The site on this target, a co-chaperone DjlA N-terminal domain-containing protein from a Gammaproteobacteria bacterium, poses a mixed chemical problem. Its helices expose methionine, leucine and aromatic side chains among polar and charged ones, so a binder must cover greasy surface without stranding groups that need water or a hydrogen-bond partner.

Target sequence: MFESLTHWFESLGKESKLFNDPEDEVLHGALASVLYHIISADKHVIEKEKHKFSSILKQEFDLDDDQVDHLYLAAKSSTSDPHSDLETVNQHLKKNPQLRMNFMKKLNQLIDLDGVQDSELDIFYEALNLVFPDLKR

Starting 75-residue minibinder: MTSRERIVNKLRELLGDLFSEEEIEEIAEKIDKMSNGEALNFAFAFADKYKEENLSPEDKERVFYGLAAAKLGLQ

The two are predicted to dock like this:
């Protein structure tokens, strides 16, 4: 029965993807826009933040460096509303409780909530209510 | 009303069926003293681990949301 225990543990090491349609380029652009808005909130994106931006996009969408660089430049030049982009991202998010929590965890890791900046708190607040609409009170 | 009292009221509203009043007061005291970042890290860990054998994934989602909403002062 459990010669496959090692296989079972190995399958647990693979993270489930957060999104239903990871090939959708509209989703790629929307997520990149949200992440860029978060890491650029204090005016200057540092290298550590850019690495986190890249890591999330590569992990979720299996993108190469050139694809991520294009998304970064597009997000940097964009005038789109980050709240509208977040709605787009949420529309593609899998409706599994653990995956919803994992998405919020990734946002929390990027947001400096200890800095008490309204724009960072606004994005996290919006995501919390979009991702968990039936829990909003 | 104090921030701790607001947090207690919010936790009671959202999670009163999952936790006793004593637990709610203890949770509220802990997260009130934390920074926002500390409290959200606590909320993730607490939702994942607390009574893990007895909470459905949906209830863990409620615990996370409840602590986060209470700390951040959400409606």
């Amino acid at each position: 029965m459990f010669e496959s225990l090692t296989h079972w543990f190995e399958s647990l090491g693979k993270e489930s993807k957060l999104f239903n349609d990871p090939e959708d380029e509209v989703l790629h652009g929307a997520l990149a826009s949200v992440l860029y808005h978060i890491i650029s909130a204090d005016k200057h994106v540092i290298e550590k933040e850019k690495h986190k931006f890249s890591s999330i996009l590569k992990q979720e969408f299996d993108l190469d460096d050139d694809q991520v660089d294009h998304l970064y430049l597009a997000a940097k030049s964009s005038t789109s509303d980050p709240h509208s982009d977040l709605e787009t991202v949420n529309q593609h998010l899998k409706k599994n409780p653990q995956l919803r929590m994992n998405f919020m965890k990734k946002l929390n890791q990027l947001i400096d909530l200890d800095g008490v900046q309204d724009s960072e708190l606004d994005i996290f607040y919006e995501a919390l209510n979009l991702v968990f609409p039936d829990l909003k009170r | 009303m104090t921030s701790r009292e607001r947090i207690v009221n919010k936790l009671r509203e959202l999670l009163g069926d999952l936790f006793s009043e004593e637990e709610i007061e203890e949770i509220a005291e802990k997260i009130d003293k934390m920074s926002n970042g500390e409290a959200l890290n606590f909320a993730f860990a607490f939702a994942d681990k607390y009574k893990e054998e007895n909470l459905s994934p949906e209830d863990k989602e409620r615990v996370f949301y409840g602590l986060a909403a209470a700390k951040l002062g959400l409606q």

All structures and effects on binding described here are computed from models of the complex, not measured.

## Mutant 1: K30L

K30L ranks lower than the starting design, which remains the incumbent. Binder K30, on helix 2, has no persistent target contact, and the mutant cannot be placed reliably on the target. The contacts do not explain the loss.

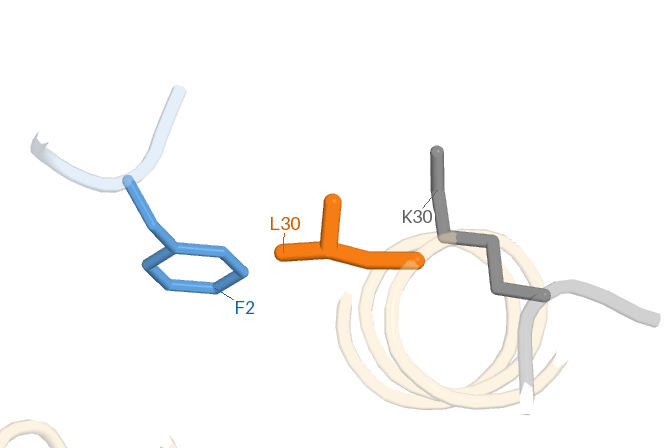
K30L near target F2, with the old side chain gray, the new one orange and the target blue. In every panel, a dashed line is a polar contact in that particular model; only those that persist from model to model count as bonds in the text.

## Mutant 2: P57M and A68V

Together, P57M and A68V are expected to hurt. On binder helix 4, P57 rests against target P97 and A68 against target L128; the mutant's binding mode is uncertain. Branched valine may crowd L128, but either substitution could be responsible.

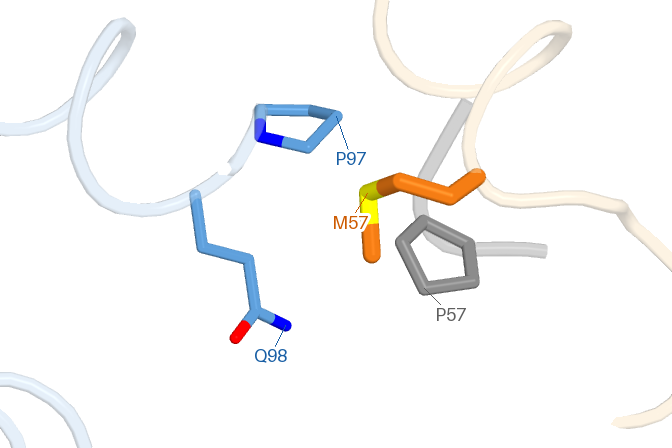
P57M beside target P97 and Q98.

## Mutant 3: A68K

A68K is predicted to bind far worse, and no dependable complex emerges. A long, charged side chain replaces the methyl group that meets target L128, probably a poor match in both size and polarity.

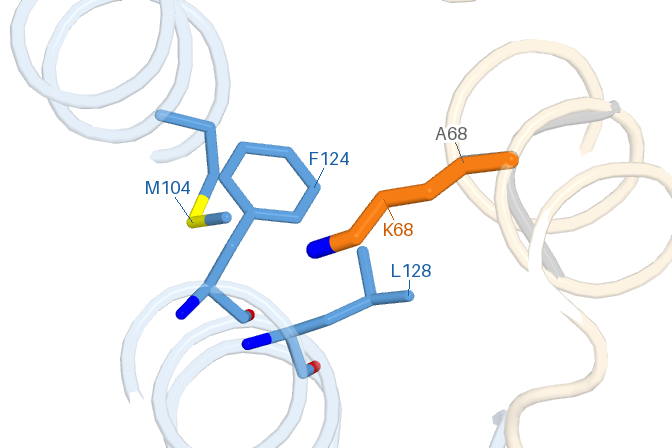
A68K laid onto the earlier pose, with target M104, F124 and L128.

## Mutant 4: L74Q

L74Q ranks higher and becomes the incumbent. The leucine, near the end of binder helix 4, lies against target Y125 and L128, whereas glutamine makes no lasting contact. That packing appears dispensable, although its loss does not explain the gain.

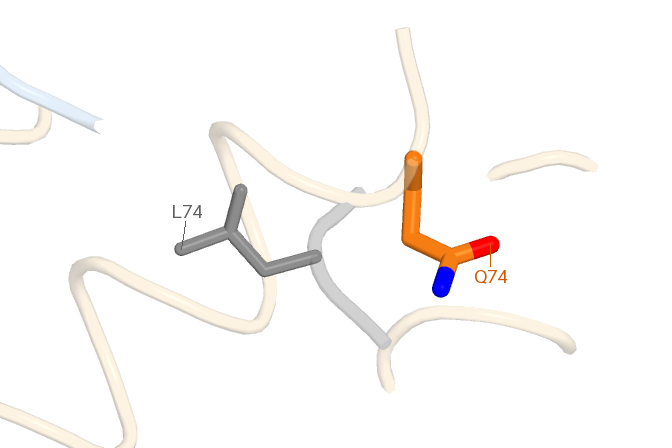
L74Q, with the old binder laid onto the new pose.

## Mutant 5: Y65H

Y65H is expected to hurt severely. Y65, on binder helix 4, touches target L128, F132, L135 and K136 and hydrogen-bonds to N129. The mutant has no reliable placement, plausibly because the smaller, more polar histidine cannot span this patch.

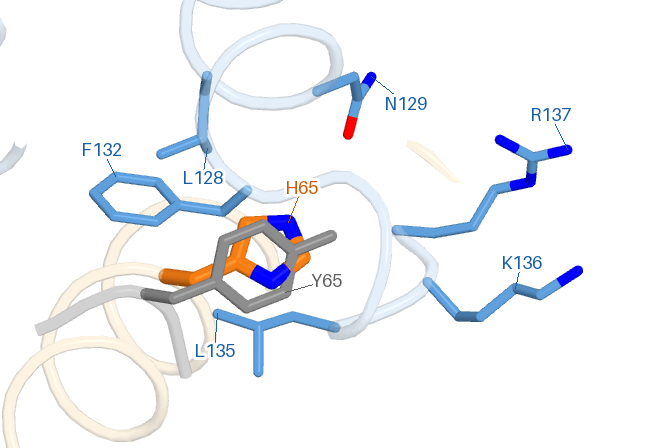
Y65H among target L128, N129, F132, L135, K136 and R137.

## Mutant 6: K10I and N41M

With K10I and N41M, the design ranks far lower. Binder K10 on helix 1 only grazes target R137, while N41 on helix 3 hydrogen-bonds to target N108. Methionine cannot reproduce that amide pairing, a possible cause, but the new geometry is uncertain and neither substitution is tested alone.

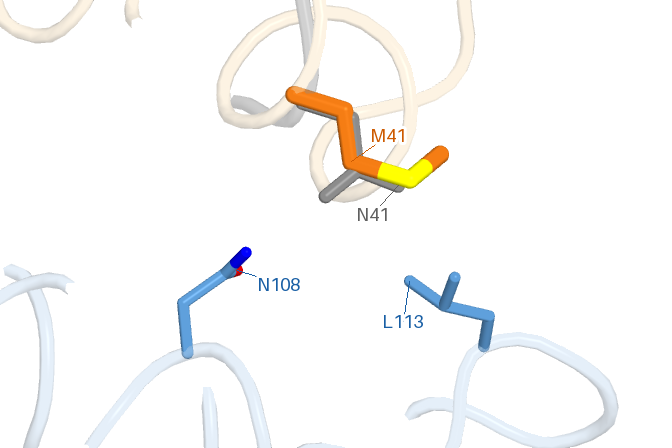
N41M laid onto the earlier pose, with target N108 and L113.

## Mutant 7: L40I and P57Y

The mutant carrying L40I and P57Y is predicted to bind far better and becomes the incumbent. On binder helix 3, L40 in the previous incumbent touches only target F124, whereas I40 also reaches L113. Binder P57 skims target P97, but the broader Y57 lies against both P97 and Q98.

Binder S35 and N36 gain hydrogen bonds to target D114, N36 shifts from target L121 to L113, and binder E58 leaves P97. Fuller coverage at both ends of the site may explain the gain, which belongs to the pair.

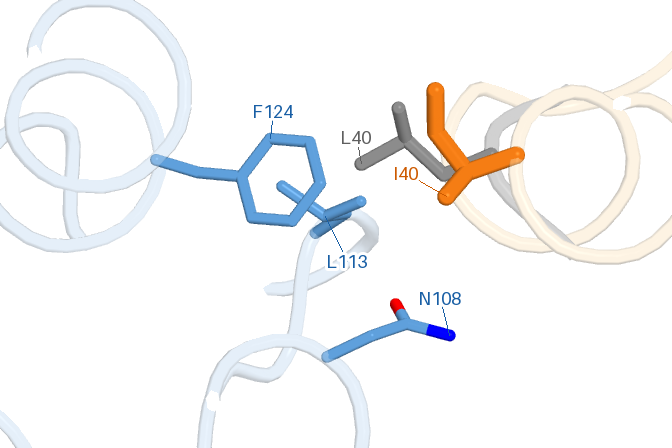
L40I with target N108, L113 and F124.

## Mutant 8: E13D

E13D leaves the ranking essentially unchanged and is not kept. On binder helix 1, E13 only brushes target R137, while D13 forms a salt bridge and a backbone hydrogen bond with it. Pairing at the target's chain end may earn little because water competes for both charges.

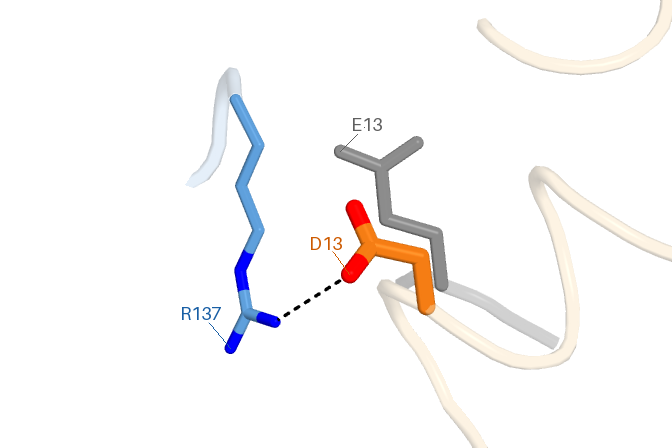
E13D beside target R137.

## Mutant 9: K60Q and E61A

K60Q and E61A, both on binder helix 4, are together expected to help and are carried forward. Q60 settles against target M101, which K60 scarcely reaches. E61 contacts target P97, F132 and L135 and forms a salt bridge with R100; A61 keeps only F132. Binder F44 also gains contact with M101. Neutral side chains may suit this methionine's surroundings well enough to offset the lost salt bridge.

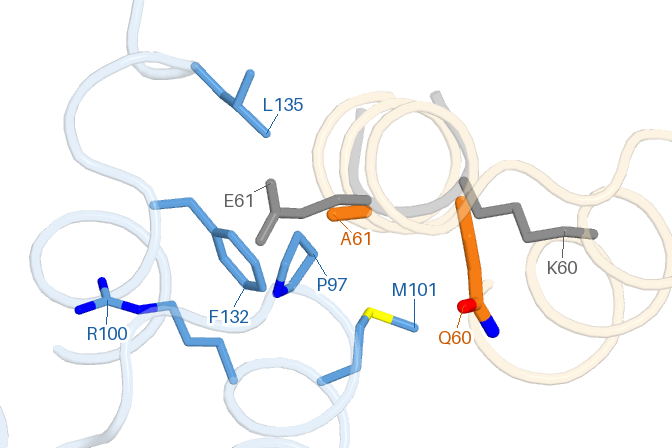
K60Q and E61A with target P97, R100, M101, F132 and L135.

## Mutant 10: E13W and Y65H

Combining E13W with Y65H gives a design predicted to bind worse. W13 trades the salt bridge to target R137 for a hydrogen bond to D134 and contact with K136. H65 keeps target L128 and F132 and hydrogen-bonds to the F132 backbone, but loses N129, L135 and K136. Binder S35 and N36 also release target D114. Given mutant 5, histidine is the likelier cause.

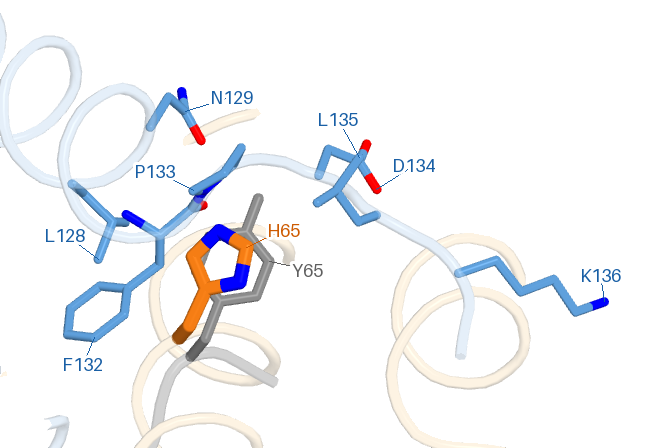
Y65H with target L128, N129 and F132 through K136.

## Mutant 11: E13D and N36R

E13D with N36R ranks about level with the incumbent, which stays. D13 preserves the salt bridge to target R137. On binder helix 3, R36 exchanges target L113 and D114 for a salt bridge to D118 and contact with L121. Binder S35 and G37 lose their D114 hydrogen bonds too, while F44 and F64 gain contact with target F124. Gains and losses apparently cancel.

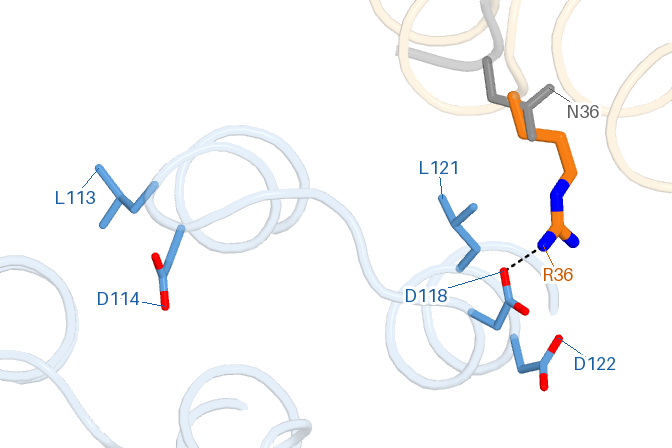
N36R with target L113, D114, D118, L121 and D122.

## Mutant 12: F44L and F64I

A large drop in rank follows F44L and F64I. Binder F44 on helix 3 covers target M101, M104, K105 and N108, and F64 on helix 4 covers M101, M104, L128 and F132. No trustworthy complex is obtained, suggesting that the smaller aliphatic pair underfills the hydrophobic centre.

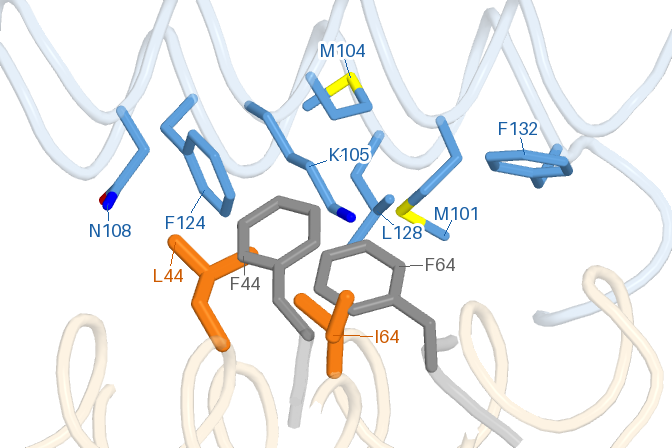
F44L and F64I with target M101, M104, K105, N108, F124, L128 and F132.

## Mutant 13: Y57V

Y57V is expected to hurt. Valine touches the same target residues as tyrosine, P97 and Q98, so the partners alone do not explain the difference. A flat aromatic ring probably covers the proline more fully.

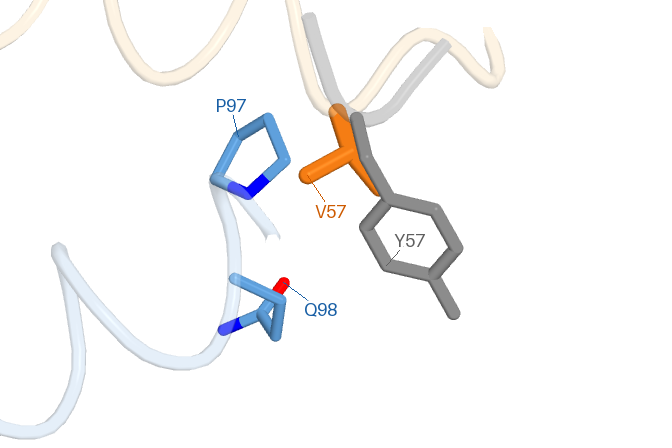
Y57V beside target P97 and Q98.

## Mutant 14: L14F and A68L

L14F with A68L is predicted to bind far worse. F14 on binder helix 1 retains contact with target R137, and L68 adds target F124 to L128. However, binder S35, N36 and G37 all lose their hydrogen bonds to target D114. Bulk at position 68 may displace the binder, an inference consistent with mutants 2 and 3.

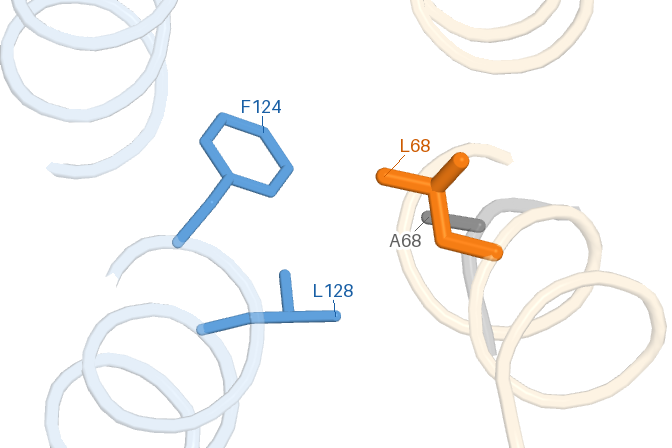
A68L beside target F124 and L128.

## Mutant 15: F64I and L72I

The pair F64I and L72I ranks far lower, and its placement is unresolved. It removes the ring from the central target patch and reshapes binder L72, which lies on helix 4 against target L121, F124 and Y125. Isoleucine branches close to the backbone and may pack poorly at either position.

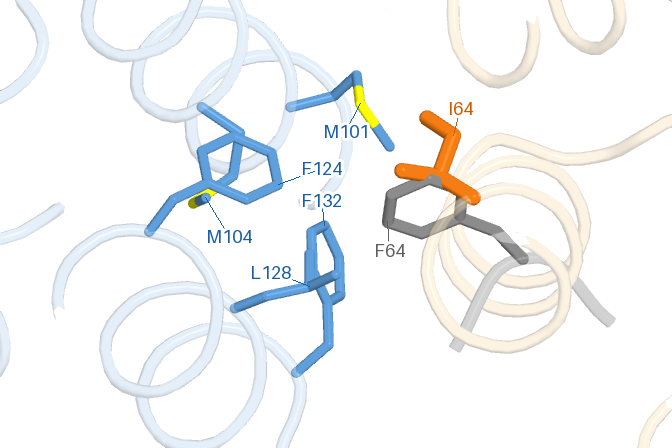
F64I with target M101, M104, F124, L128 and F132.

## Mutant 16: F64M and G73K

F64M and G73K together are expected to hurt greatly. M64 keeps target M101, L128 and F132 but loses M104. On binder helix 4, K73 leans on target Y125, which glycine hardly reaches. Binder S35, N36 and G37 lose their hydrogen bonds to target D114. Flexible methionine may be a poor replacement for the ring, though K73 could contribute.

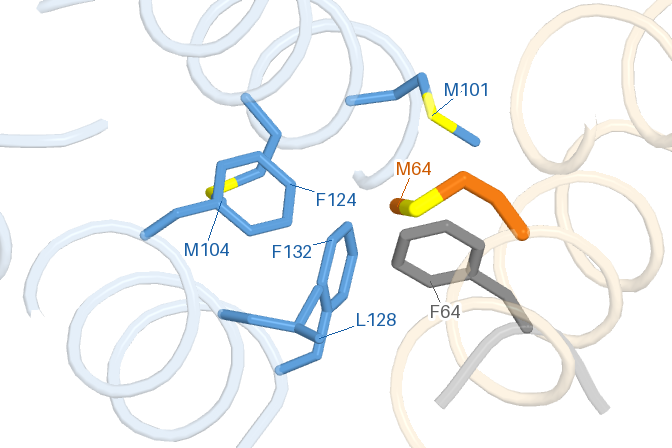
F64M with target M101, M104, F124, L128 and F132.

## What the target favors

The best design is mutant 9, which carries L40I, P57Y, K60Q, E61A and L74Q. It ranks far higher than the start, and its interface is modelled with confidence.

Final sequence: MTSRERIVNKLRELLGDLFSEEEIEEIAEKIDKMSNGEAINFAFAFADKYKEENLSYEDQARVFYGLAAAKLGQQ

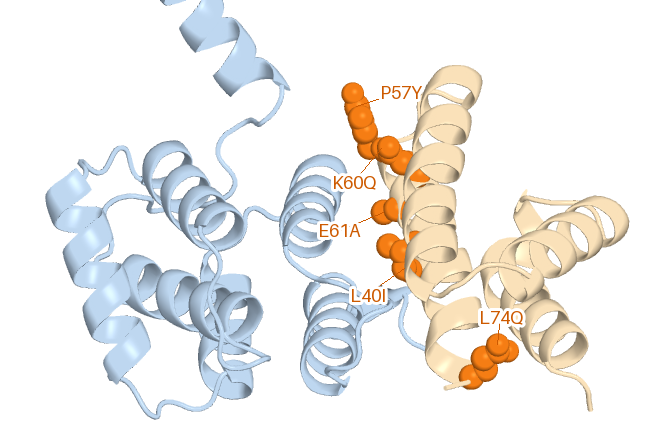
The final complex, with the target pale blue, the binder pale orange and the substituted side chains as orange spheres.

The predictions favor an aromatic core: binder F44 and F64 over target M101 and M104, and binder Y65 across target L128, F132 and L135 with a hydrogen bond to N129. Around it they favor a small alanine at binder position 68, aliphatic I40 and L72 against target F124, and tyrosine at 57 against target P97. Neutral Q60 and A61 are favored as a pair, as is polar glutamine at 74.

The favored design also keeps hydrogen bonds from binder N41 to target N108 and from binder residues 35 to 37 to target D114, although other contacts can apparently replace the latter. New salt bridges at the rim bring no clear predicted gain. The changes to avoid are enlarging or charging position 68 and replacing the core aromatics with smaller or more flexible side chains, though the evidence for F44 and F64 comes only from paired substitutions.